A phenylalanine that follows a proline in one of the target's loops is the landmark of this site. The target is a DUF427 domain-containing protein from Streptomycetaceae, and the binder was a 76-residue minibinder. However believable they look, all structures and binding effects here were computed, and none was measured.

Target sequence: MTPHSPGTSTGTGTGTGAHRVEVVPGTQHVTVTIDGRVVAESRRPLLLFETGLPVRYYLPPQDVDLSLFEPTDTHTTCPFKGEAAYWTYRGTEGGGGPRPDVVWAYPDPLDTVAEIKDHLSFYDTVADISVKDTD

Starting binder: QRLRAFGMSERDFIRWMERRLQRMRKRGAYVRSKNRRKAMRILEPNLSLNAPEAIELLRSQFSDRDFDALMQIIFP

The predicted pose of the binder on its target:
Amino acid sequence: MTPHSPGTSTGTGTGTGAHRVEVVPGTQHVTVTIDGRVVAESRRPLLLFETGLPVRYYLPPQDVDLSLFEPTDTHTTCPFKGEAAYWTYRGTEGGGGPRPDVVWAYPDPLDTVAEIKDHLSFYDTVADISVKDTD
Amino acid sequence: QRLRAFGMSERDFIRWMERRLQRMRKRGAYVRSKNRRKAMRILEPNLSLNAPEAIELLRSQFSDRDFDALMQIIFP
């Protein structure tokens, strides 16, 4: 029923033990919405490809309404990208409450991903990230 | 290769992934608790896997949606 083919290991020799991260400039139109409010809109996202993971969108800080966010003391370390810093979405009066640590960025990324310096990315279980190809 | 910038062996990578999942628990539920616990149970006995192998193992155990949510917690 389930054939175990010797060819299942084909191509793994180049990727065995290798976790890769690649950053590519994009032209997509990215809109980020949290709790019904547009918090970011960009036509110059960076696309981050990481082995085995879905693409992540990193937006220039100029394309994010940073007044809606509060930096936090949360820091995490990724062995492939460096140390991430985090922001909380403040929420609105009468709306949903704050969304803790929903945004991250790398203020001092590793050299291999230097392009994402200070670009912002969002948890898509909280934020609605709409991506459309342009033209 | 890029891992060596932090002096991290491939074995340490699984423990790093587990710590990431534990930290998420403290900050609330951006991923379902059952999925976080399942991921930790899968990773705990598999310390010999490298990062791509561990990621693929997790992918095989979750829906695409649940896998994506887990990966965002582990790999921001």
């Amino acid at each position: 029923m389930t054939p175990h083919s010797p060819g299942t290991s084909t191509g793994t020799g180049t990727g065995t033990g290798a976790h890769r991260v690649e950053v590519v400039p994009g032209t997509q139109h990215v809109t980020v919405t949290i709790d019904g409010r547009v918090v970011a809109e960009s036509r110059r996202p960076l696309l981050l490809f990481e082995t085995g993971l879905p693409v992540r969108y990193y937006l220039p800080p100029q394309d994010v309404d940073l007044s809606l966010f509060e930096p936090t003391d949360t820091h995490t370390t990724c062995p492939f990208k460096g140390e991430a810093a985090y922001w909380t979405y403040r929420g609105t009066e009468g709306g949903g409450g704050p969304r803790p640590d929903v945004v991250w960025a790398y203020p001092d990324p590793l050299d291999t991903v230097a392009e994402i310096k200070d670009h912002l990315s969002f948890y898509d279980t909280v934020a609605d990230i709409s991506v459309k190809d342009t033209d | 290769q890029r891992l060596r910038a932090f002096g991290m062996s491939e074995r340490d990578f699984i423990r790093w992934m587990e710590r990431r999942l534990q930290r998420m628990r403290k900050r609330g539920a951006y991923v379902r608790s059952k999925n976080r616990r399942k991921a930790m149970r899968i990773l705990e006995p598999n310390l010999s896997l490298n990062a791509p192998e561990a990621i693929e193992l997790l992918r095989s155990q979750f829906s695409d949606r649940d896998f994506d949510a887990l990966m965002q917690i582990i790999f921001p």

In the starting model, binder Leu3, Phe13 and Phe75 gathered around that landmark, target Phe80. Each variant carried mutations in the binder and was compared with the incumbent, the best design up to that point.

## Variant 1: positions 52 and 75

Given proline 52 to glycine and phenylalanine 75 to asparagine, the model expected weaker binding. Pro52 had packed against target Ala18, His19 and Thr51, and Phe75 against target Glu50, Leu53 and Phe80. The variant had no reliable pose. Both mutations removed nonpolar surface, so either could have been responsible.

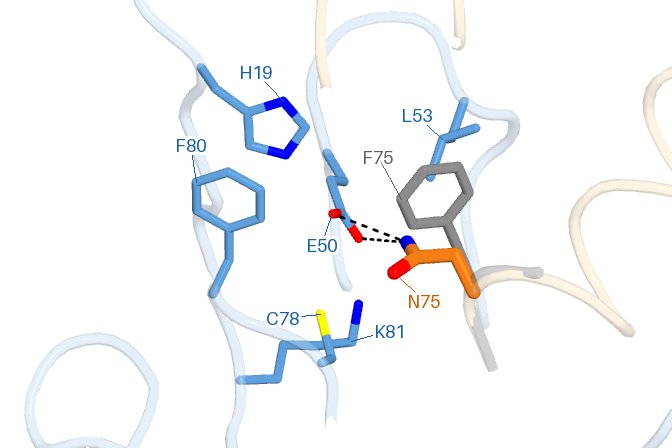
Phenylalanine 75 to asparagine near target Glu50, Leu53 and Phe80, with the old side chain gray, the new one orange and target residues blue. The close-ups each come from a single predicted structure, whose polar contacts are dashed; the text counts only contacts that most of the models share.

## Variant 2: position 67

Versus the incumbent, phenylalanine 67 to leucine was predicted to bind far worse. Phe67 had only grazed target Gly52, Leu53 and Pro54, yet the variant could not be placed with confidence. Such light contact hardly explains the loss; perhaps the ring supported the binder's own fold.

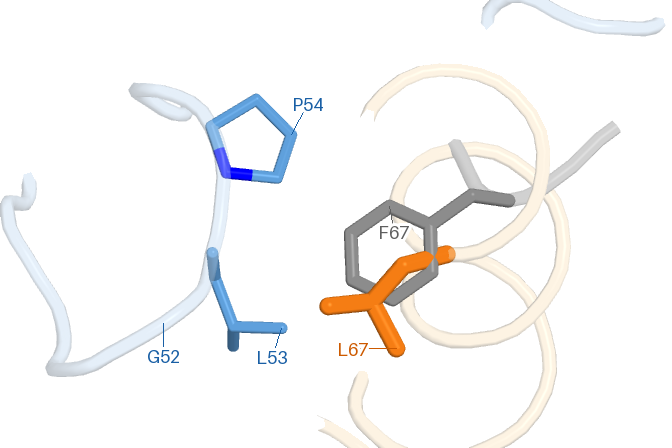
Phenylalanine 67 to leucine beside target Gly52, Leu53 and Pro54.

## Variant 3: position 10

In the glutamate 10 to aspartate variant, predicted recognition of the target was about equal to the incumbent's. Glu10 had no steady contact, while the shorter acid brushed target Thr16. The pose shifted and binder Phe6 left target Pro79. The mutation was not kept.

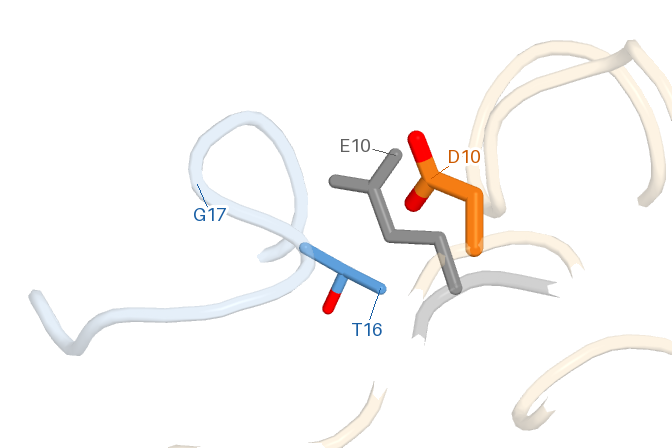
Glutamate 10 to aspartate near target Thr16 and Gly17.

## Variant 4: positions 2 and 13

With arginine 2 to isoleucine and phenylalanine 13 to tyrosine, the model expected greatly diminished binding. Arg2 had rested on target Thr112, and Phe13 on target Pro79 and Phe80. No dependable pose remained. A hydroxyl may have suited that nonpolar patch poorly, but the two effects were not separated.

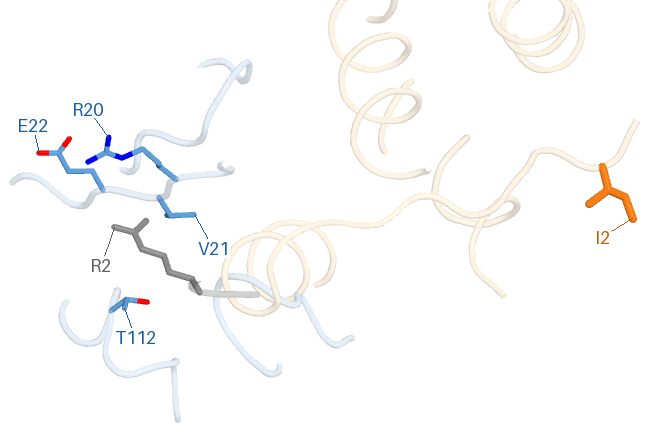
Arginine 2 to isoleucine, laid onto the earlier pose, near target Arg20, Val21, Glu22 and Thr112.

## Variant 5: position 20

Against the incumbent, arginine 20 to phenylalanine was computed to bind far worse. Arg20 had packed on target Thr76, and the variant's placement was uncertain. A broad, rigid ring possibly could not fit where a flexible chain had lain.

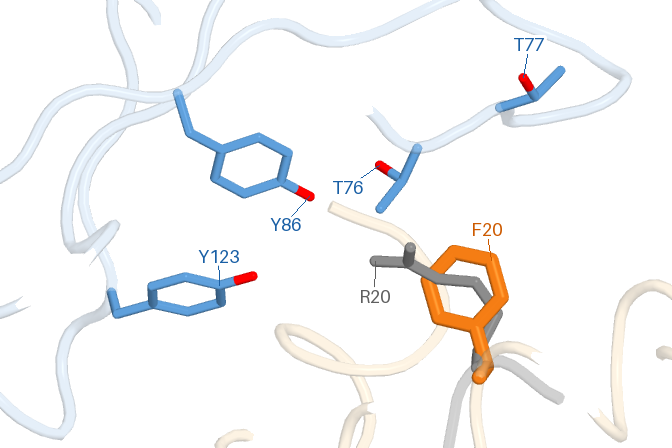
Arginine 20 to phenylalanine near target Thr76, Thr77, Tyr86 and Tyr123.

## Variant 6: positions 6 and 72

For the variant with phenylalanine 6 to tyrosine and glutamine 72 to methionine, predicted recognition was poorer, and the pose was unresolved. Phe6 had lain on target Thr77 and Pro79. Gln72 had packed against target Arg56, Tyr123 and Asp124, hydrogen bonding to that aspartate's backbone and side chain. Methionine cannot replace an amide's bonding, a plausible but unisolated cause.

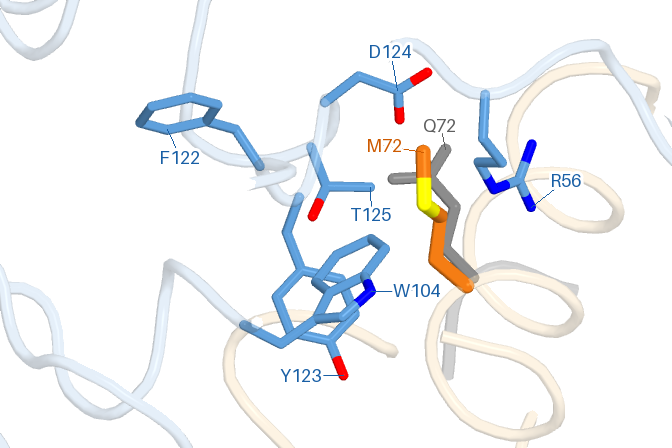
Glutamine 72 to methionine near target Arg56, Tyr123 and Asp124.

## Variant 7: position 16

Given tryptophan 16 to valine, the model expected much weaker binding and found no convincing pose. Trp16 had covered target Cys78 and Pro79 and hydrogen bonded to the backbone of target Thr77. Valine has neither the indole's broad face nor its NH donor, which probably explains the loss.

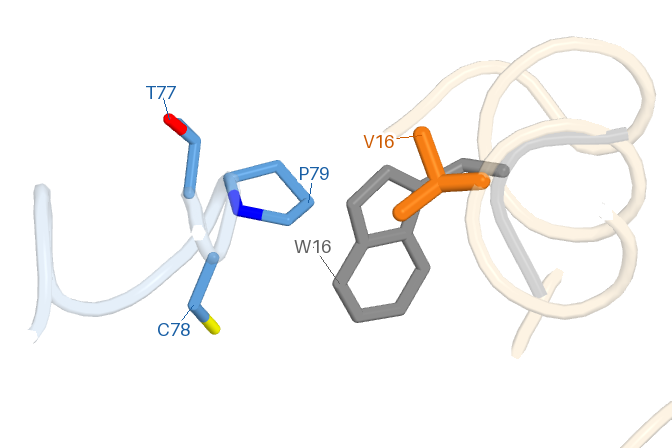
Tryptophan 16 to valine, laid onto the earlier pose, beside target Thr77, Cys78 and Pro79.

## Variant 8: position 75

Versus the incumbent, phenylalanine 75 to lysine was predicted to bind far worse, with no trustworthy pose. Lysine might have paired with target Glu50, but the aromatic packing on target Leu53 and Phe80 apparently mattered more. The earlier result with asparagine fits this reading.

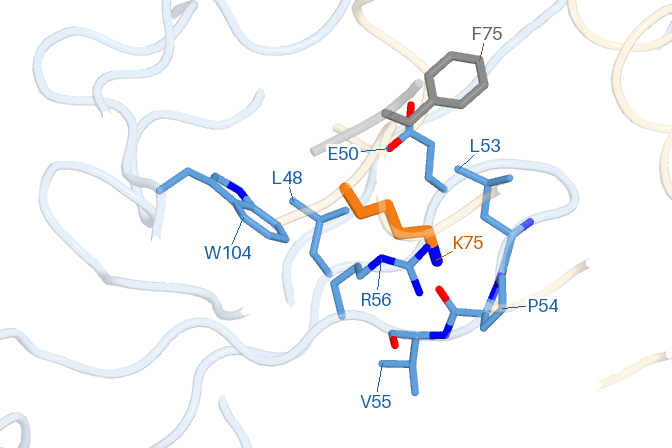
Phenylalanine 75 to lysine, laid onto the earlier pose, near target Glu50, Leu53 and Arg56.

## Variant 9: position 20

In the arginine 20 to methionine variant, predicted recognition was improved, and it became the incumbent. Both residues packed on target Thr76. Methionine, unlike phenylalanine, is slender and flexible, and it may have preserved arginine's fit without the cost of partly burying a charge.

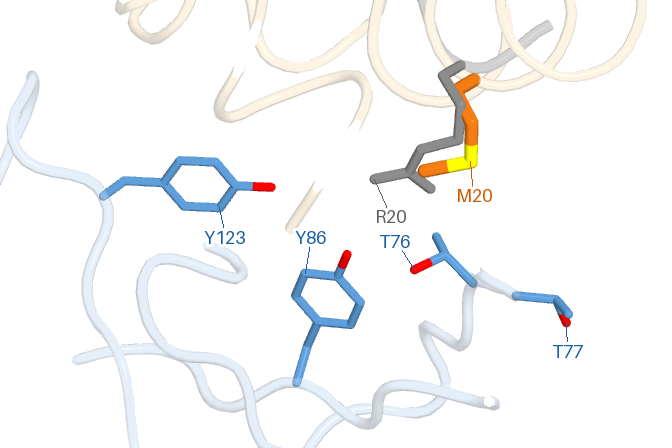
Arginine 20 to methionine near target Thr76, Thr77, Tyr86 and Tyr123.

## Variant 10: positions 6 and 76

With phenylalanine 6 to serine and proline 76 to arginine, the model expected sharply diminished binding. Phe6 had by now spread over target Thr77, Cys78, Pro79, Gly82 and Leu110. The binder's terminal Pro76 had packed on target Trp104, its backbone hydrogen bonding to target Lys81 and Tyr106. No reliable pose survived, and losing either ring could have been the reason.

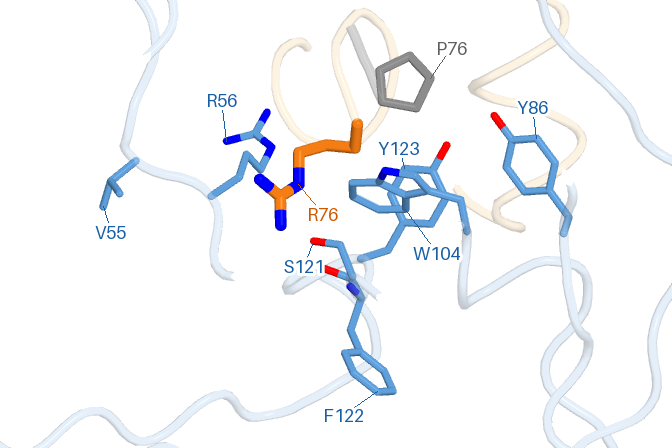
Proline 76 to arginine, laid onto the earlier pose, near target Arg56, Tyr86 and Trp104.

## Variant 11: position 6

Compared with the incumbent, phenylalanine 6 to tyrosine was predicted to bind about equally well, and was not kept. Tyrosine stayed on target Thr77, Gly82 and Leu110, trading the packing on Cys78 and Pro79 for a hydrogen bond to the target's Glu83 backbone. This tolerance points to Gln72 as the likelier source of the loss in variant 6, although the background differed.

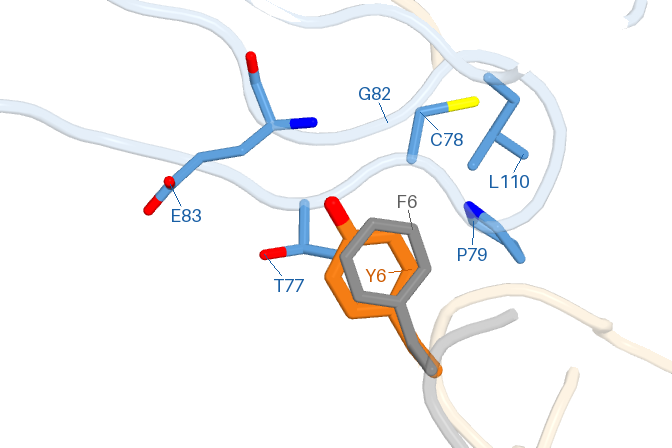
Phenylalanine 6 to tyrosine near target Thr77, Gly82, Glu83 and Leu110.

## Variant 12: positions 9 and 13

In the variant with serine 9 to threonine and phenylalanine 13 to leucine, predicted recognition was better, and both mutations were carried forward. Position 9 had no steady contact before or after. Leu13 packed on target Phe80 as Phe13 had, so an aromatic ring seemed unnecessary there. The contacts did not reveal which mutation helped.

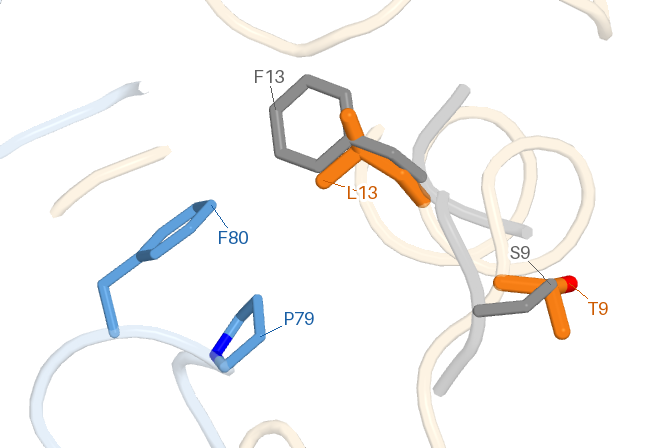
Phenylalanine 13 to leucine and serine 9 to threonine, shown with target Pro79 and Phe80.

## Variant 13: positions 23 and 51

Given arginine 23 to glutamate and alanine 51 to histidine, the model expected far weaker binding and could not settle on a pose. Arg23 had skimmed target His75, while Ala51 had sat against target His19 and Phe80. The charge reversal, the added bulk or both may have interfered.

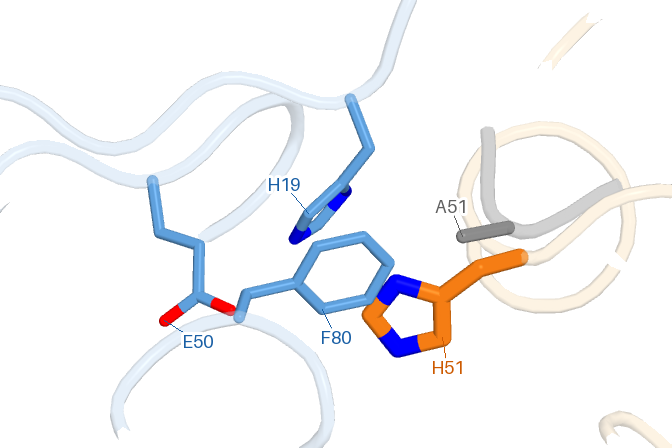
Alanine 51 to histidine, laid onto the earlier pose, near target His19, Glu50 and Phe80.

## Variant 14: position 68

Versus the incumbent, aspartate 68 to serine was computed to bind far worse, leaving the pose uncertain. Asp68 had formed a salt bridge with target Arg56 in the starting design, but in the incumbent it merely brushed target Pro54. That contact does not account for so large a loss.

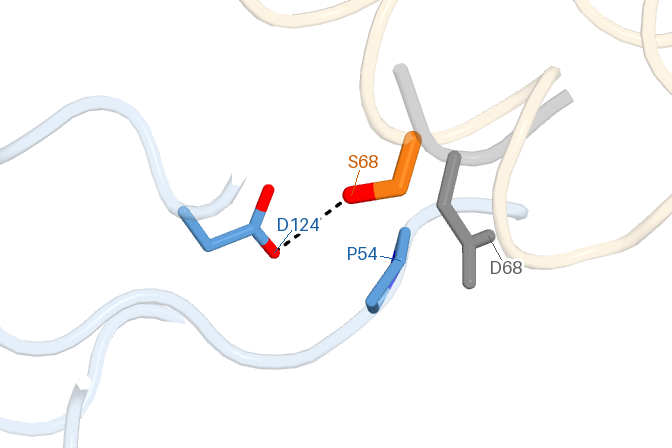
Aspartate 68 to serine near target Pro54 and Asp124.

## Variant 15: positions 1 and 8

For the variant with glutamine 1 to leucine and methionine 8 to tyrosine, predicted recognition was much poorer, with no credible pose. Gln1 had lacked a steady partner, whereas Met8 had packed on target Pro79. Crowding by tyrosine is conceivable, but it was not tested alone.

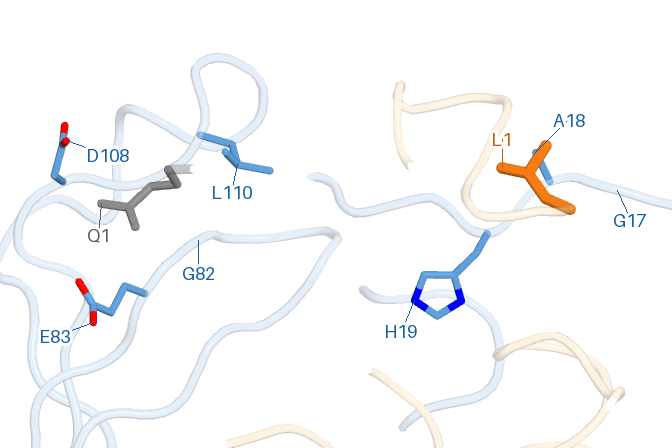
Glutamine 1 to leucine, laid onto the earlier pose, near target Gly17, Ala18, His19 and Leu110.

## Variant 16: positions 10 and 24

With glutamate 10 to aspartate and methionine 24 to glutamine, the model expected improved binding, and both were kept. Neither position touched the target steadily before or after, but binder Leu13 gained packing on target Pro79. The effect was presumably indirect. Asp10 alone had been neutral in an earlier background, which hints at Gln24 without establishing it.

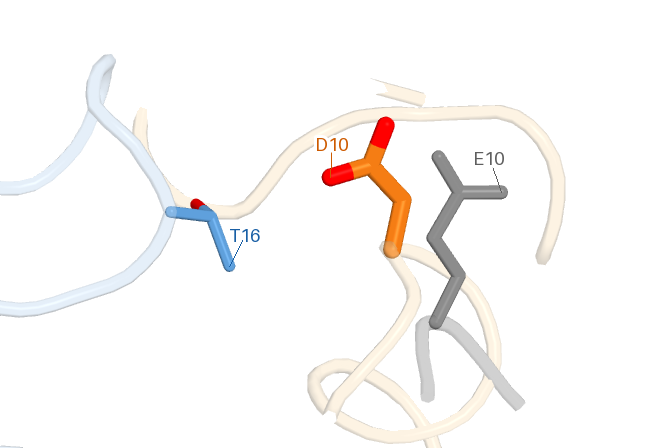
Glutamate 10 to aspartate near target Thr16.

## Variant 17: position 51

Against the incumbent, alanine 51 to valine was predicted to bind better, and it took the incumbent's place. Both residues packed on target His19. Valine's extra methyl groups probably filled that space more snugly while keeping the side chain compact.

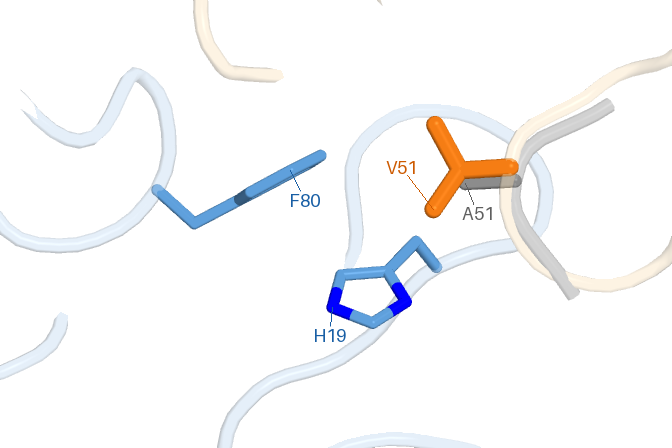
Alanine 51 to valine beside target His19 and Phe80.

## Variant 18: positions 27 and 52

In the variant with arginine 27 to phenylalanine and proline 52 to tyrosine, predicted recognition was far poorer. Arg27 had hydrogen bonded to target Tyr86 and packed against it and Asp101; Phe27 made no lasting contact. Tyr52 kept target Thr51 but lost proline's packing on Ala18 and His19. Both positions gave up contacts, so the cost could not be assigned to one.

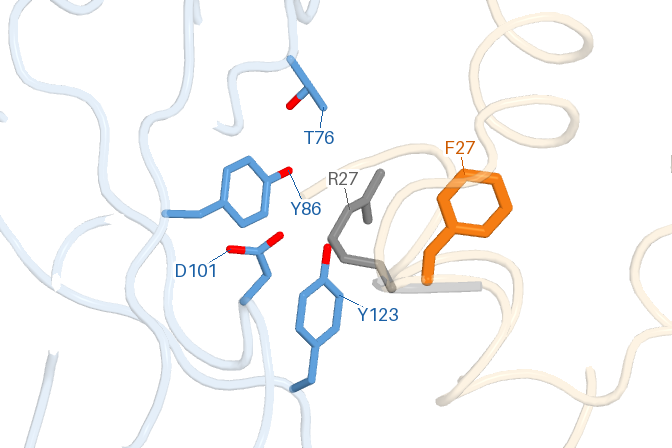
Arginine 27 to phenylalanine near target Tyr86, Asp101 and Tyr123.

## Variant 19: position 51

Given valine 51 to histidine, the model expected greatly diminished binding. Val51 had packed on target His19, and the variant had no dependable pose. Histidine alone was thus enough to cause a large loss, suggesting that a space suited to alanine or valine could not accept a larger, polar ring.

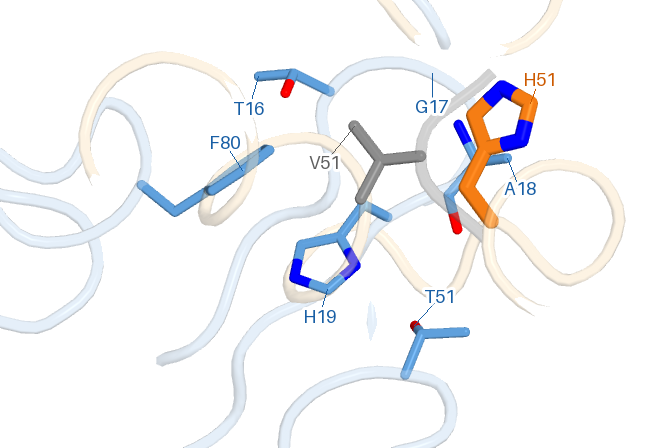
Valine 51 to histidine, laid onto the earlier pose, near target His19, Thr51 and Phe80.

## The resulting design and the target's preferences

The best design overall was variant 17, which carried Thr9, Asp10, Leu13, Met20, Gln24 and Val51. It was predicted to bind far better than the start, with a confidently modelled interface.

Final binder: QRLRAFGMTDRDLIRWMERMLQRQRKRGAYVRSKNRRKAMRILEPNLSLNVPEAIELLRSQFSDRDFDALMQIIFP

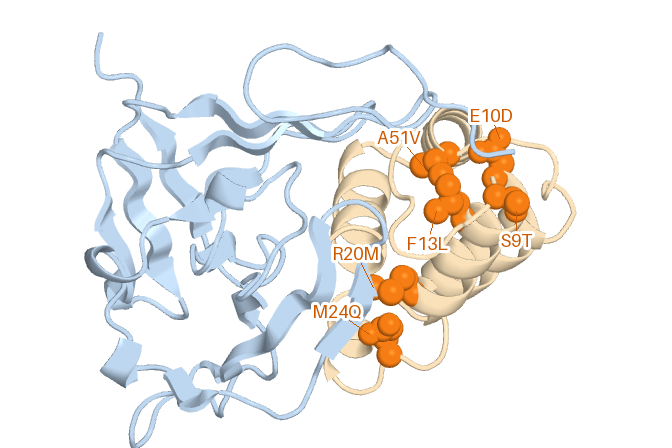
The final complex, with the target pale blue, the binder pale orange and side chains that differ from the start as orange spheres.

The predictions favored nonpolar cover for the target loop from Thr76 to Phe80. From the binder, that meant flexible Met20, Trp16 with its hydrogen bond, Leu13, Met8 and an aromatic residue at position 6, with Phe75 bridging target Phe80 and Leu53. Beside target His19, they favored a compact nonpolar residue at binder position 51, best of all valine, next to Pro52.

Hydrogen bonds completed the modelled interface: binder Arg27 to target Tyr86, Gln72 to target Asp124, and the backbone of Pro76 to target Lys81 and Tyr106. These three were changed only in paired mutations, so their individual worth is less certain. Binder Tyr30 and Arg59 bonded to the target backbone at Pro100 and Gly52, respectively, but were never varied.

The predictions disfavored phenylalanine at binder position 20, histidine at 51, a small residue at 16 and lysine at 75. They also favored leaving Phe67 and Asp68 in place, however lightly those residues touched the target.